# Design review of a minibinder against a Bacillus ArsR-type protein

The target was an HTH arsR-type domain-containing protein from Bacillus, and the sequence used may be one domain of it.

Target sequence: MKNAFYTNPKELERVAEVVRALAHPVRLQIVRQIIKNNSLNVSELQRYLAIPQPTVSQYLGKLKLHKVVACERKGLEVFYRVDDEKVKQTLKILIG

The starting minibinder, 64 residues long: SPGSEYAGFSDEEIEKYIKELEENKKYLTKEQLEFMKKAIEEGEELTDEQEDLYLEVWKIIEAQ

Co-folded model of the target and the binder:
């Protein structure tokens, strides 16, 4: 409708970056797990996904760079969460 | 620096992971080892293909 008519190229590029960051099976699984549990740290994700910690950290770095996830320091640990409601709705529609 | 938390391993983590790669280099090709050292030390965003290679190497090491 009229709103789509006025979408500027920078907003489309931002959205494309988010979609590309989600477009990987392991990164999707990470995001789904974080949404399911509200927030998770690297050690918890490692156990859920059964992949090495430095690999989990690498995937989280990409997701954070593109603002799919946000993090918060709680004491000595860093916890990740998904704040973007459009990301949450996208995962719900596509995966349940 | 843009997104300093992206791939930013601390100096301690870099040292730890490089040491782990060196201890297991007999299980890796020269190309795999060089790729992993660059990825860890430089912290640049990896392509999806590079992420898959990164995971593959750590799984080889973990299996030992």
């Amino acid at each position: 409708m009229k709103n789509a008519f006025y979408t500027n190229p920078k907003e489309l590029e931002r959205v494309a970056e988010v979609v590309r960051a989600l477009a990987h099976p392991v990164r999707l699984q990470i995001v789904r797990q974080i949404i399911k549990n509200n927030s998770l740290n690297v050690s918890e994700l490692q156990r859920y996904l059964a992949i090495p910690q430095p690999t989990v950290s690498q995937y989280l770095g990409k997701l954070k760079l593109h603002k799919v996830v946000a993090c918060e320091r709680k004491g000595l640990e860093v916890f990740y969460r998904v704040d973007d409601e459009k990301v949450k709705q996208t995962l719900k529609i596509l995966i349940g | 620096s843009p997104g300093s938390e992206y791939a930013g391993f601390s100096d301690e983590e870099i040292e730890k992971y490089i040491k782990e790669l060196e201890e297991n280099k007999k299980y890796l090709t020269k190309e795999q080892l060089e790729f992993m050292k660059k990825a860890i030390e430089e912290g640049e965003e990896l392509t999806d293909e590079q992420e898959d290679l990164y995971l593959e190497v750590w799984k080889i090491i973990e299996a030992q």

The site centred on a mostly helical stretch of the target from P52 to H66, with its H24 and R27 alongside. The binder met it with helices 1, 2 and 4 and with its loops. Every structure and outcome here was computed, so statements about binding describe the quality of a predicted interface, untested by experiment.

Each design was made from the running best, and its substitutions were carried forward only where stated.

1. The first design combined S10T, at a loop position with no stable target contact, and L55A, which shortened a helix 4 leucine lying against target I51, P52 and T55. It was predicted to bind better and became the running best. A55 only grazed target T55 and Y59, while binder Y54 traded its contact with target T55 for a hydrogen bond to the backbone of target P54. Less bulk may have let helix 4 settle differently, though neither substitution was tested alone.

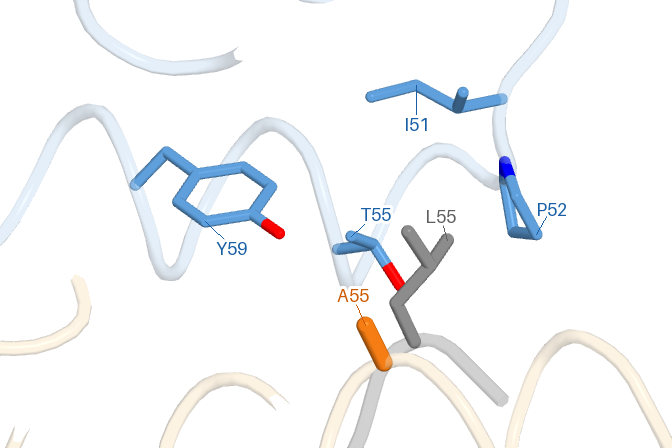
L55A beside target I51, P52, T55 and Y59, with the old side chain in gray, the new one in orange and target residues in blue. In every panel, a dashed line is a polar contact in that particular model; the discussion ignores those that don't recur across predictions.

2. L46Y changed a loop leucine that touched target Q58 and hydrogen-bonded through its backbone to target K62, while W58Y replaced the tryptophan covering target P52 and P54. The modelled interface deteriorated sharply, leaving no reliable pose. Prolines pair well with broad aromatic rings, so tyrosine may have covered them too poorly, or Y46 may have crowded the loop.

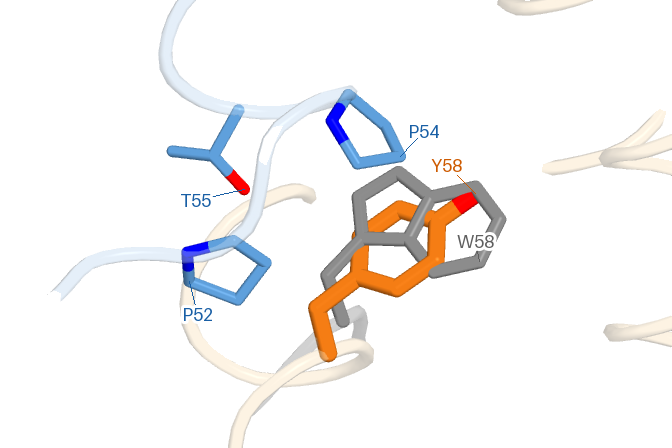
W58Y with target P52, P54 and T55.

3. Y6D, E45I and Y54A came together. Y6 had hydrogen-bonded to target Q58 and rested on target G61, K62 and L65; E45 had met target K62, L65 and H66; and Y54 had engaged target P54 and Q58. The design underperformed in silico. D6 made only a backbone hydrogen bond to target K64, I45 kept only target L65, and A54 brushed target Q58. New contacts from binder A7, E13 and K16 apparently could not make up for the losses.

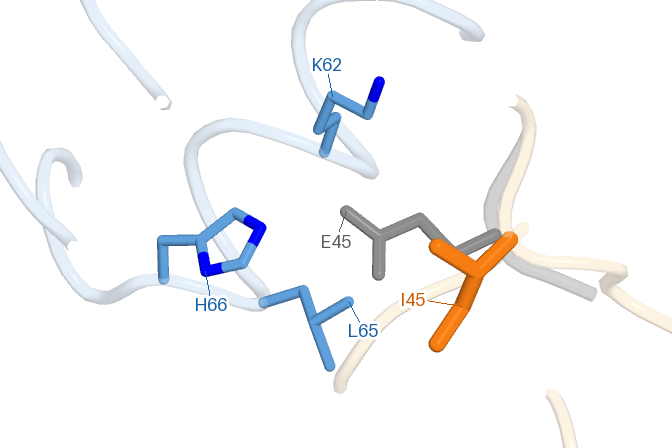
E45I with target K62, L65 and H66.

4. Y6F removed the hydroxyl from a tyrosine bonded to target Q58, and Y54E replaced the ring next to target P54 and Q58. Predicted binding was worse. F6 retained only target L65, while E54 touched and hydrogen-bonded to target Q58 but made no bond to the target P54 backbone. The lost contacts of either tyrosine could account for the decline.

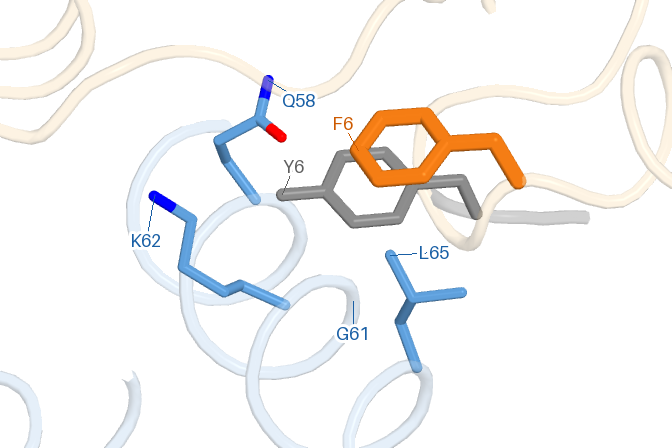
Y6F with target Q58, G61, K62 and L65.

5. E45M replaced the glutamate hydrogen-bonded to target H66, and W58Y altered the ring over target P52 and P54. The design was predicted to bind far worse and could not be placed with confidence. Both designs containing W58Y had now lost their pose, which suggested a need for tryptophan without isolating it.

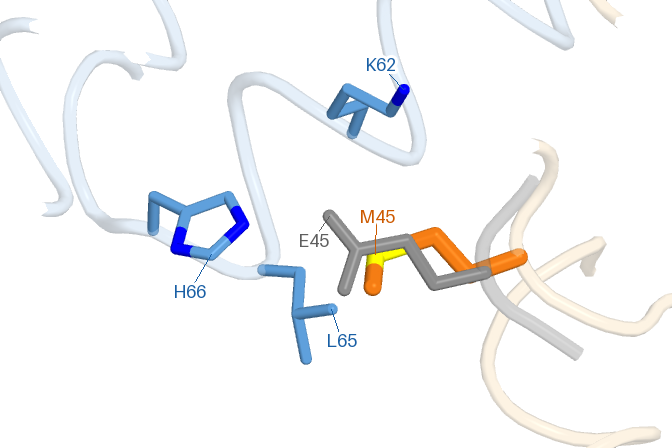
E45M with target K62, L65 and H66.

6. F9A shortened a residue touching target S57, E51K reversed a charge paired with target R27 and K62, and Y54T removed the ring beside target P54 and Q58. In silico, the design underperformed by a wide margin. No dependable pose emerged, but repulsion between binder K51 and the basic target residues was a plausible cause.

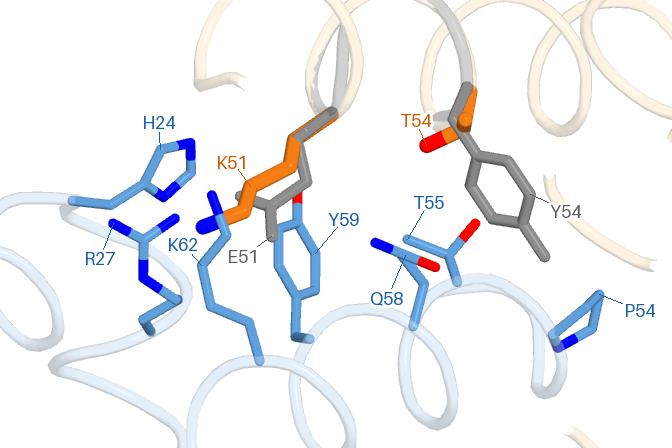
E51K and Y54T, laid onto the earlier design's pose, with target R27, P54, Q58 and K62.

7. A7G changed a residue that grazed target G61, and Y17H a ring resting on target P54. The modelled interface was about as good as before. G7 had no stable contact, H17 still lay against target P54, and binder Y54 lost its bond to that proline's backbone. A smaller ring seemed adequate at binder position 17.

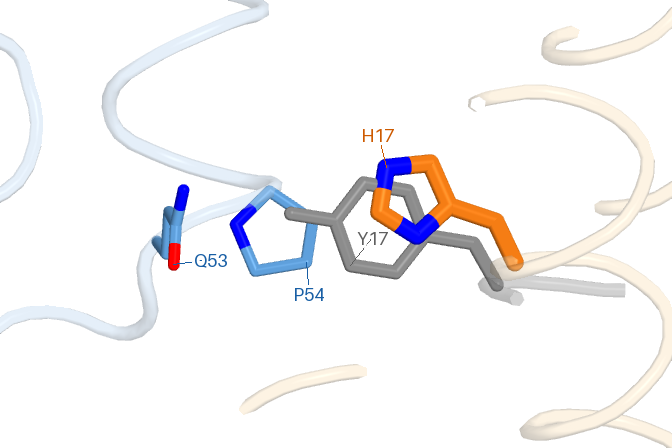
Y17H with target Q53 and P54.

8. Y6G removed the ring spanning target G61, K62 and L65, together with Y17H beside target P54 and A55N near target T55 and Y59. The design was predicted to bind much worse. N55 hydrogen-bonded to both neighbours and H17 kept its contact, but the pose shifted, G6 merely skimmed target G61, and binder E51, D52 and Y54 lost interactions. Since Y17H had been tolerated, the missing ring or the larger residue at position 55 was the likelier cause.

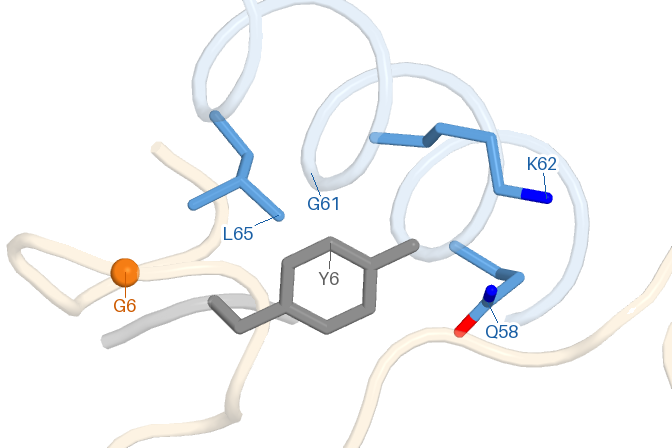
Y6G with target Q58, G61, K62 and L65.

9. F9L, Y17Q and L46F changed residues lying against target S57, P54 and Q58, respectively. The modelled interface deteriorated. F46 preserved the leucine's contacts, but L9 lost hold of the target and Q17 scarcely reached target P54. Binder E51 also lost its salt bridge to target K62, and binder Y54 its bond to target P54. Thinner packing at positions 9 and 17 may have contributed, as may disturbance from the bulkier F46.

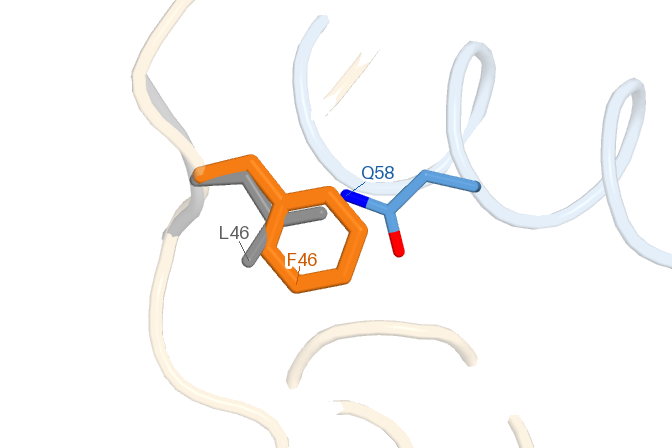
L46F with target Q58.

10. Y6F and E45V replaced residues hydrogen-bonded to target Q58 and H66, respectively, while Y17F altered the ring on target P54. This design underperformed the running best in silico. F17 kept its packing, F6 touched target G61 and L65, and V45 touched only target L65. The lost hydrogen bonds and reduced contact with target K62 offered a likely explanation.

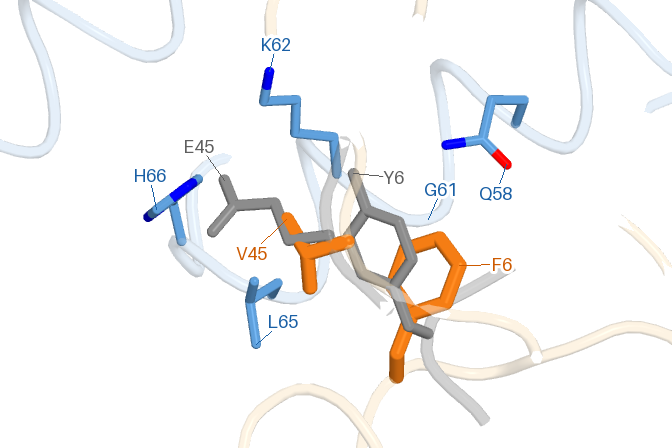
Y6F and E45V with target Q58, G61, K62, L65 and H66.

11. A7L enlarged the alanine that just reached target G61, and F9L replaced the ring on target S57. The design was predicted to bind far better and became the running best. L7 lay against target S57 and Q58, while L9 only brushed target S57 and R73. The backbone of binder E5 gained a hydrogen bond to target K64, and binder Y6 bonded to the target K62 backbone. L7 probably seated helix 1 more snugly, although its effect was not isolated.

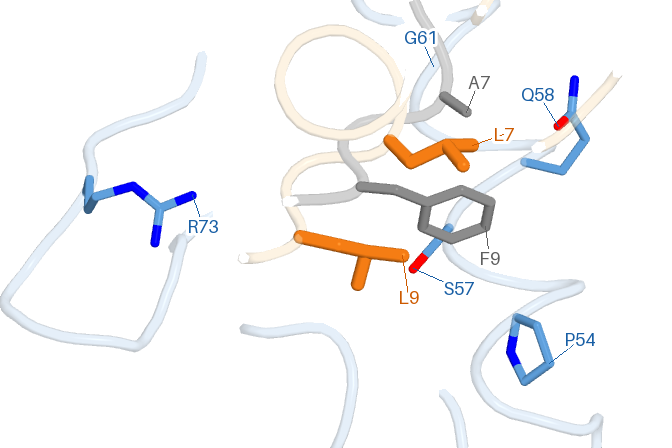
A7L and F9L with target S57, Q58, G61 and R73.

12. E13I and I61V changed residues in helices 2 and 4 that had no lasting contact with the target. Predicted binding was essentially unchanged. Neither new side chain engaged the target, which probably explained the indifference.

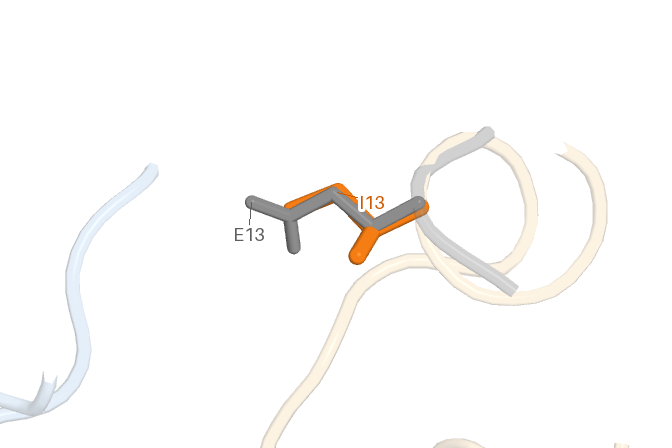
E13I, with no target residue close enough to be drawn.

13. L7G removed the side chain on target S57 and Q58, and E51H replaced the glutamate bridging target R27 and K62. The modelled interface deteriorated severely, and the pose became uncertain. Losing the leucine's packing, the charge pairing or both could have been responsible.

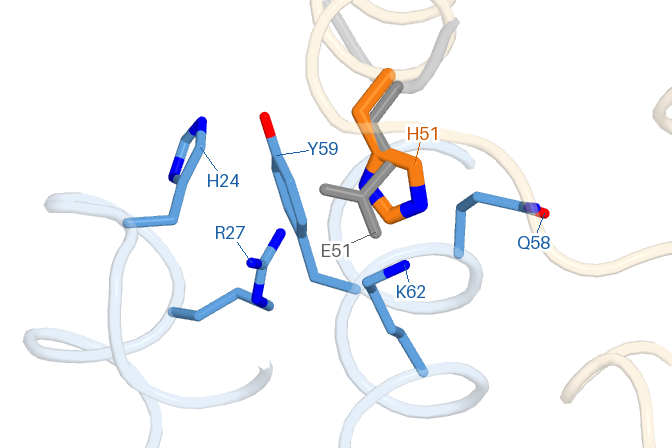
E51H with target H24, R27, Q58, Y59 and K62.

14. L46R, E51R and E62R put arginines where the binder had touched target Q58, paired with target R27 and K62, and grazed target P52, respectively. The design badly underperformed in silico and had no trustworthy placement. Added positive charge probably conflicted with the target's basic patch.

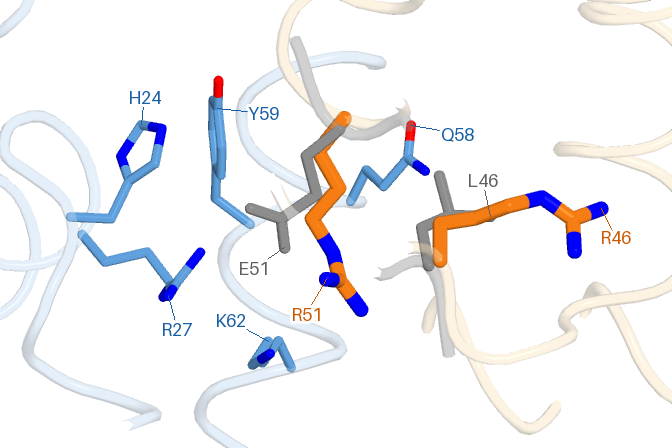
E51R and L46R with target R27, Q58, Y59 and K62.

15. L7F and E51F introduced rings in place of the leucine on target S57 and Q58 and the glutamate beside target R27, Y59 and K62. Predicted binding was far worse, with no credible pose to inspect. Either ring may have been too bulky, and F51 could not have formed the glutamate's salt bridges.

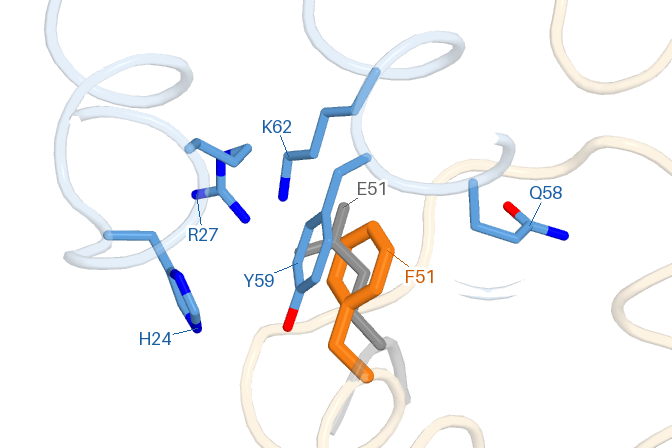
E51F with target R27, Q58, Y59 and K62.

16. D48L replaced an aspartate salt-bridged to target R27 and K62, and D52L one hydrogen-bonded to target H24. The modelled interface deteriorated greatly. L48 only skimmed target H24, and L52 made no stable contact. Helix 1 contacts also rearranged, with binder Y6 bonding to target Q58 again, E5 losing target K64 and L7 losing target S57. Leucines appeared to be poor partners for the polar patch on the target.

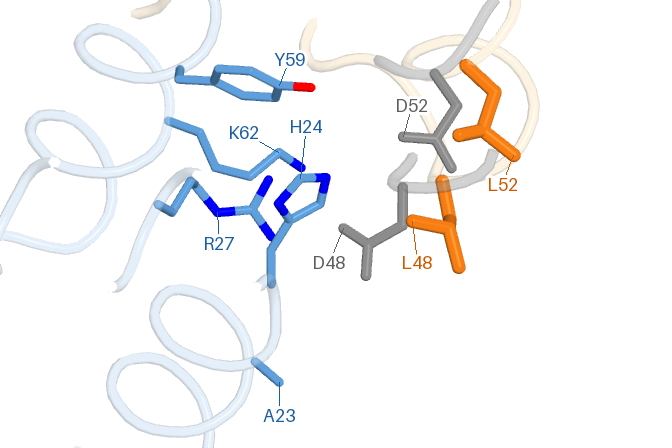
D48L and D52L with target H24, R27 and K62.

17. G3A and M36A changed residues without stable target contacts, and E44K changed a loop glutamate that lightly touched target Q58. The design outperformed the running best in silico and replaced it. K44 bonded through its backbone to target Q58. Binder L7 gained a backbone hydrogen bond to target S57, L9 settled against that serine, and Y17 bonded to target Q53, although Y54 lost its bond to target P54. These scattered changes suggested a subtle reseating, but did not reveal which substitution caused it.

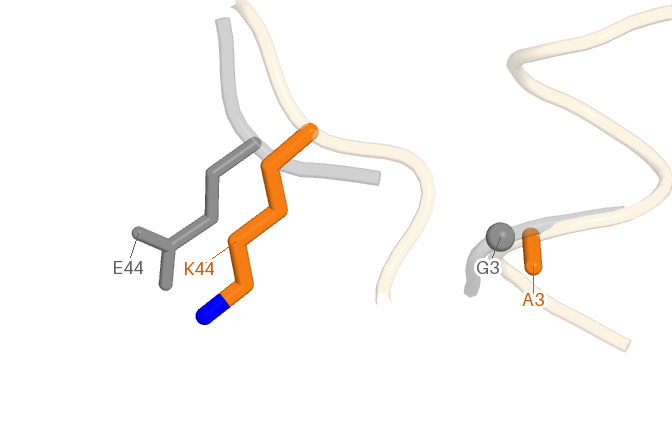
E44K and G3A, with no target residue close enough to be drawn.

18. Y6S shortened the tyrosine that covered target G61 and L65 and bonded to the target K62 backbone, while L9G removed the side chain on target S57. The design was predicted to bind far worse. Neither new residue held a contact, binder E5 and K44 lost their backbone hydrogen bonds, and Y17 moved its bond from target Q53 to S57. The removed side chains had probably helped anchor this end of the binder.

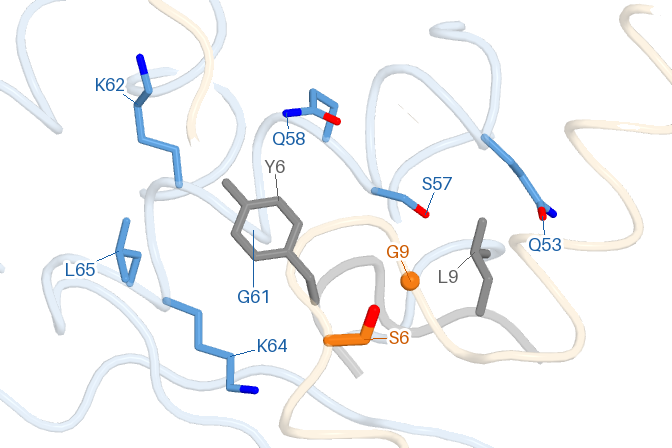
Y6S and L9G with target S57, G61, K62 and L65.

19. Y6F removed the hydroxyl bonded to the target K62 backbone, and E51Q neutralised the partner of target R27 and K62. The design held level in silico. F6 stayed on target G61 and L65, while Q51 hydrogen-bonded to target R27 and Q58 and still touched target Y59. Binder E45 gained a salt bridge to target K62, and binder T10 and D48 reached target L76 and H24, respectively. These interactions may have offset the lost ones.

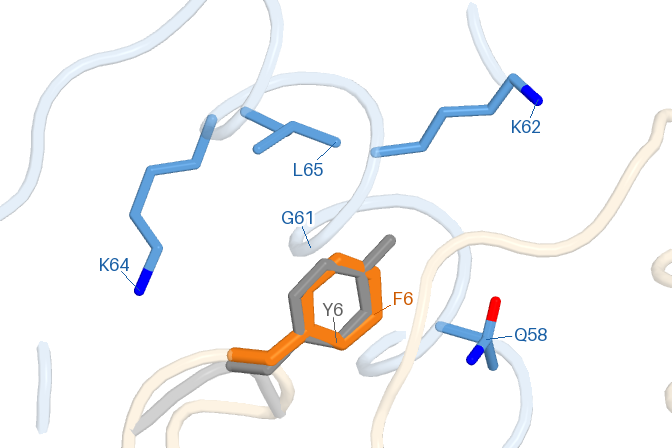
Y6F with target Q58, G61, K62, K64 and L65.

Design 17 was the overall best and was predicted to bind far better than the start, with a confidently modelled interface. It carried G3A, A7L, F9L, S10T, M36A, E44K and L55A.

Final sequence: SPASEYLGLTDEEIEKYIKELEENKKYLTKEQLEFAKKAIEEGKELTDEQEDLYAEVWKIIEAQ

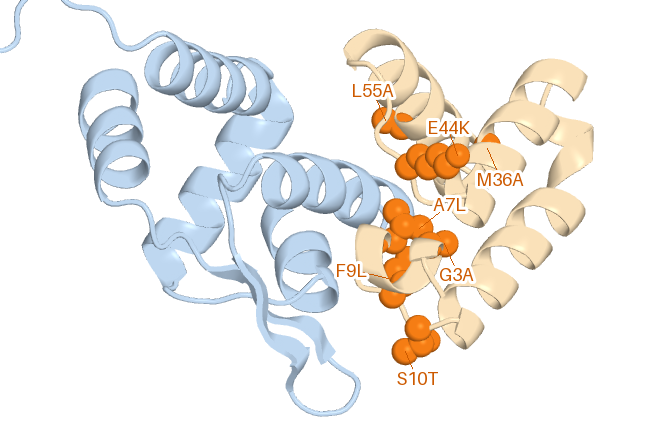
The final complex, with the target in pale blue, the binder in pale orange and side chains that differ from the start as orange spheres.

Because every design changed several residues, the preferences at single positions remained inferences. Along target S57 to L65, the predictions favored an aromatic ring at binder position 6 and leucine at 7, with leucine sufficient at 9. Tyrosine was the safer choice at 6, since phenylalanine held level in only one of three combinations. Near target P52 and P54, they favored binder W58, Y54, a ring at 17 and a small alanine at 55. In the binder loop they favored keeping E45 and L46, with K44 contributing through its backbone.

Facing target H24, R27 and K62, the predictions favored the acidic binder residues D48, E51 and D52, although glutamine was tolerated at 51. They disfavored designs that put basic or aromatic residues at binder position 51, made 48 and 52 hydrophobic, removed the rings at 6 or 54, or exchanged W58 for tyrosine.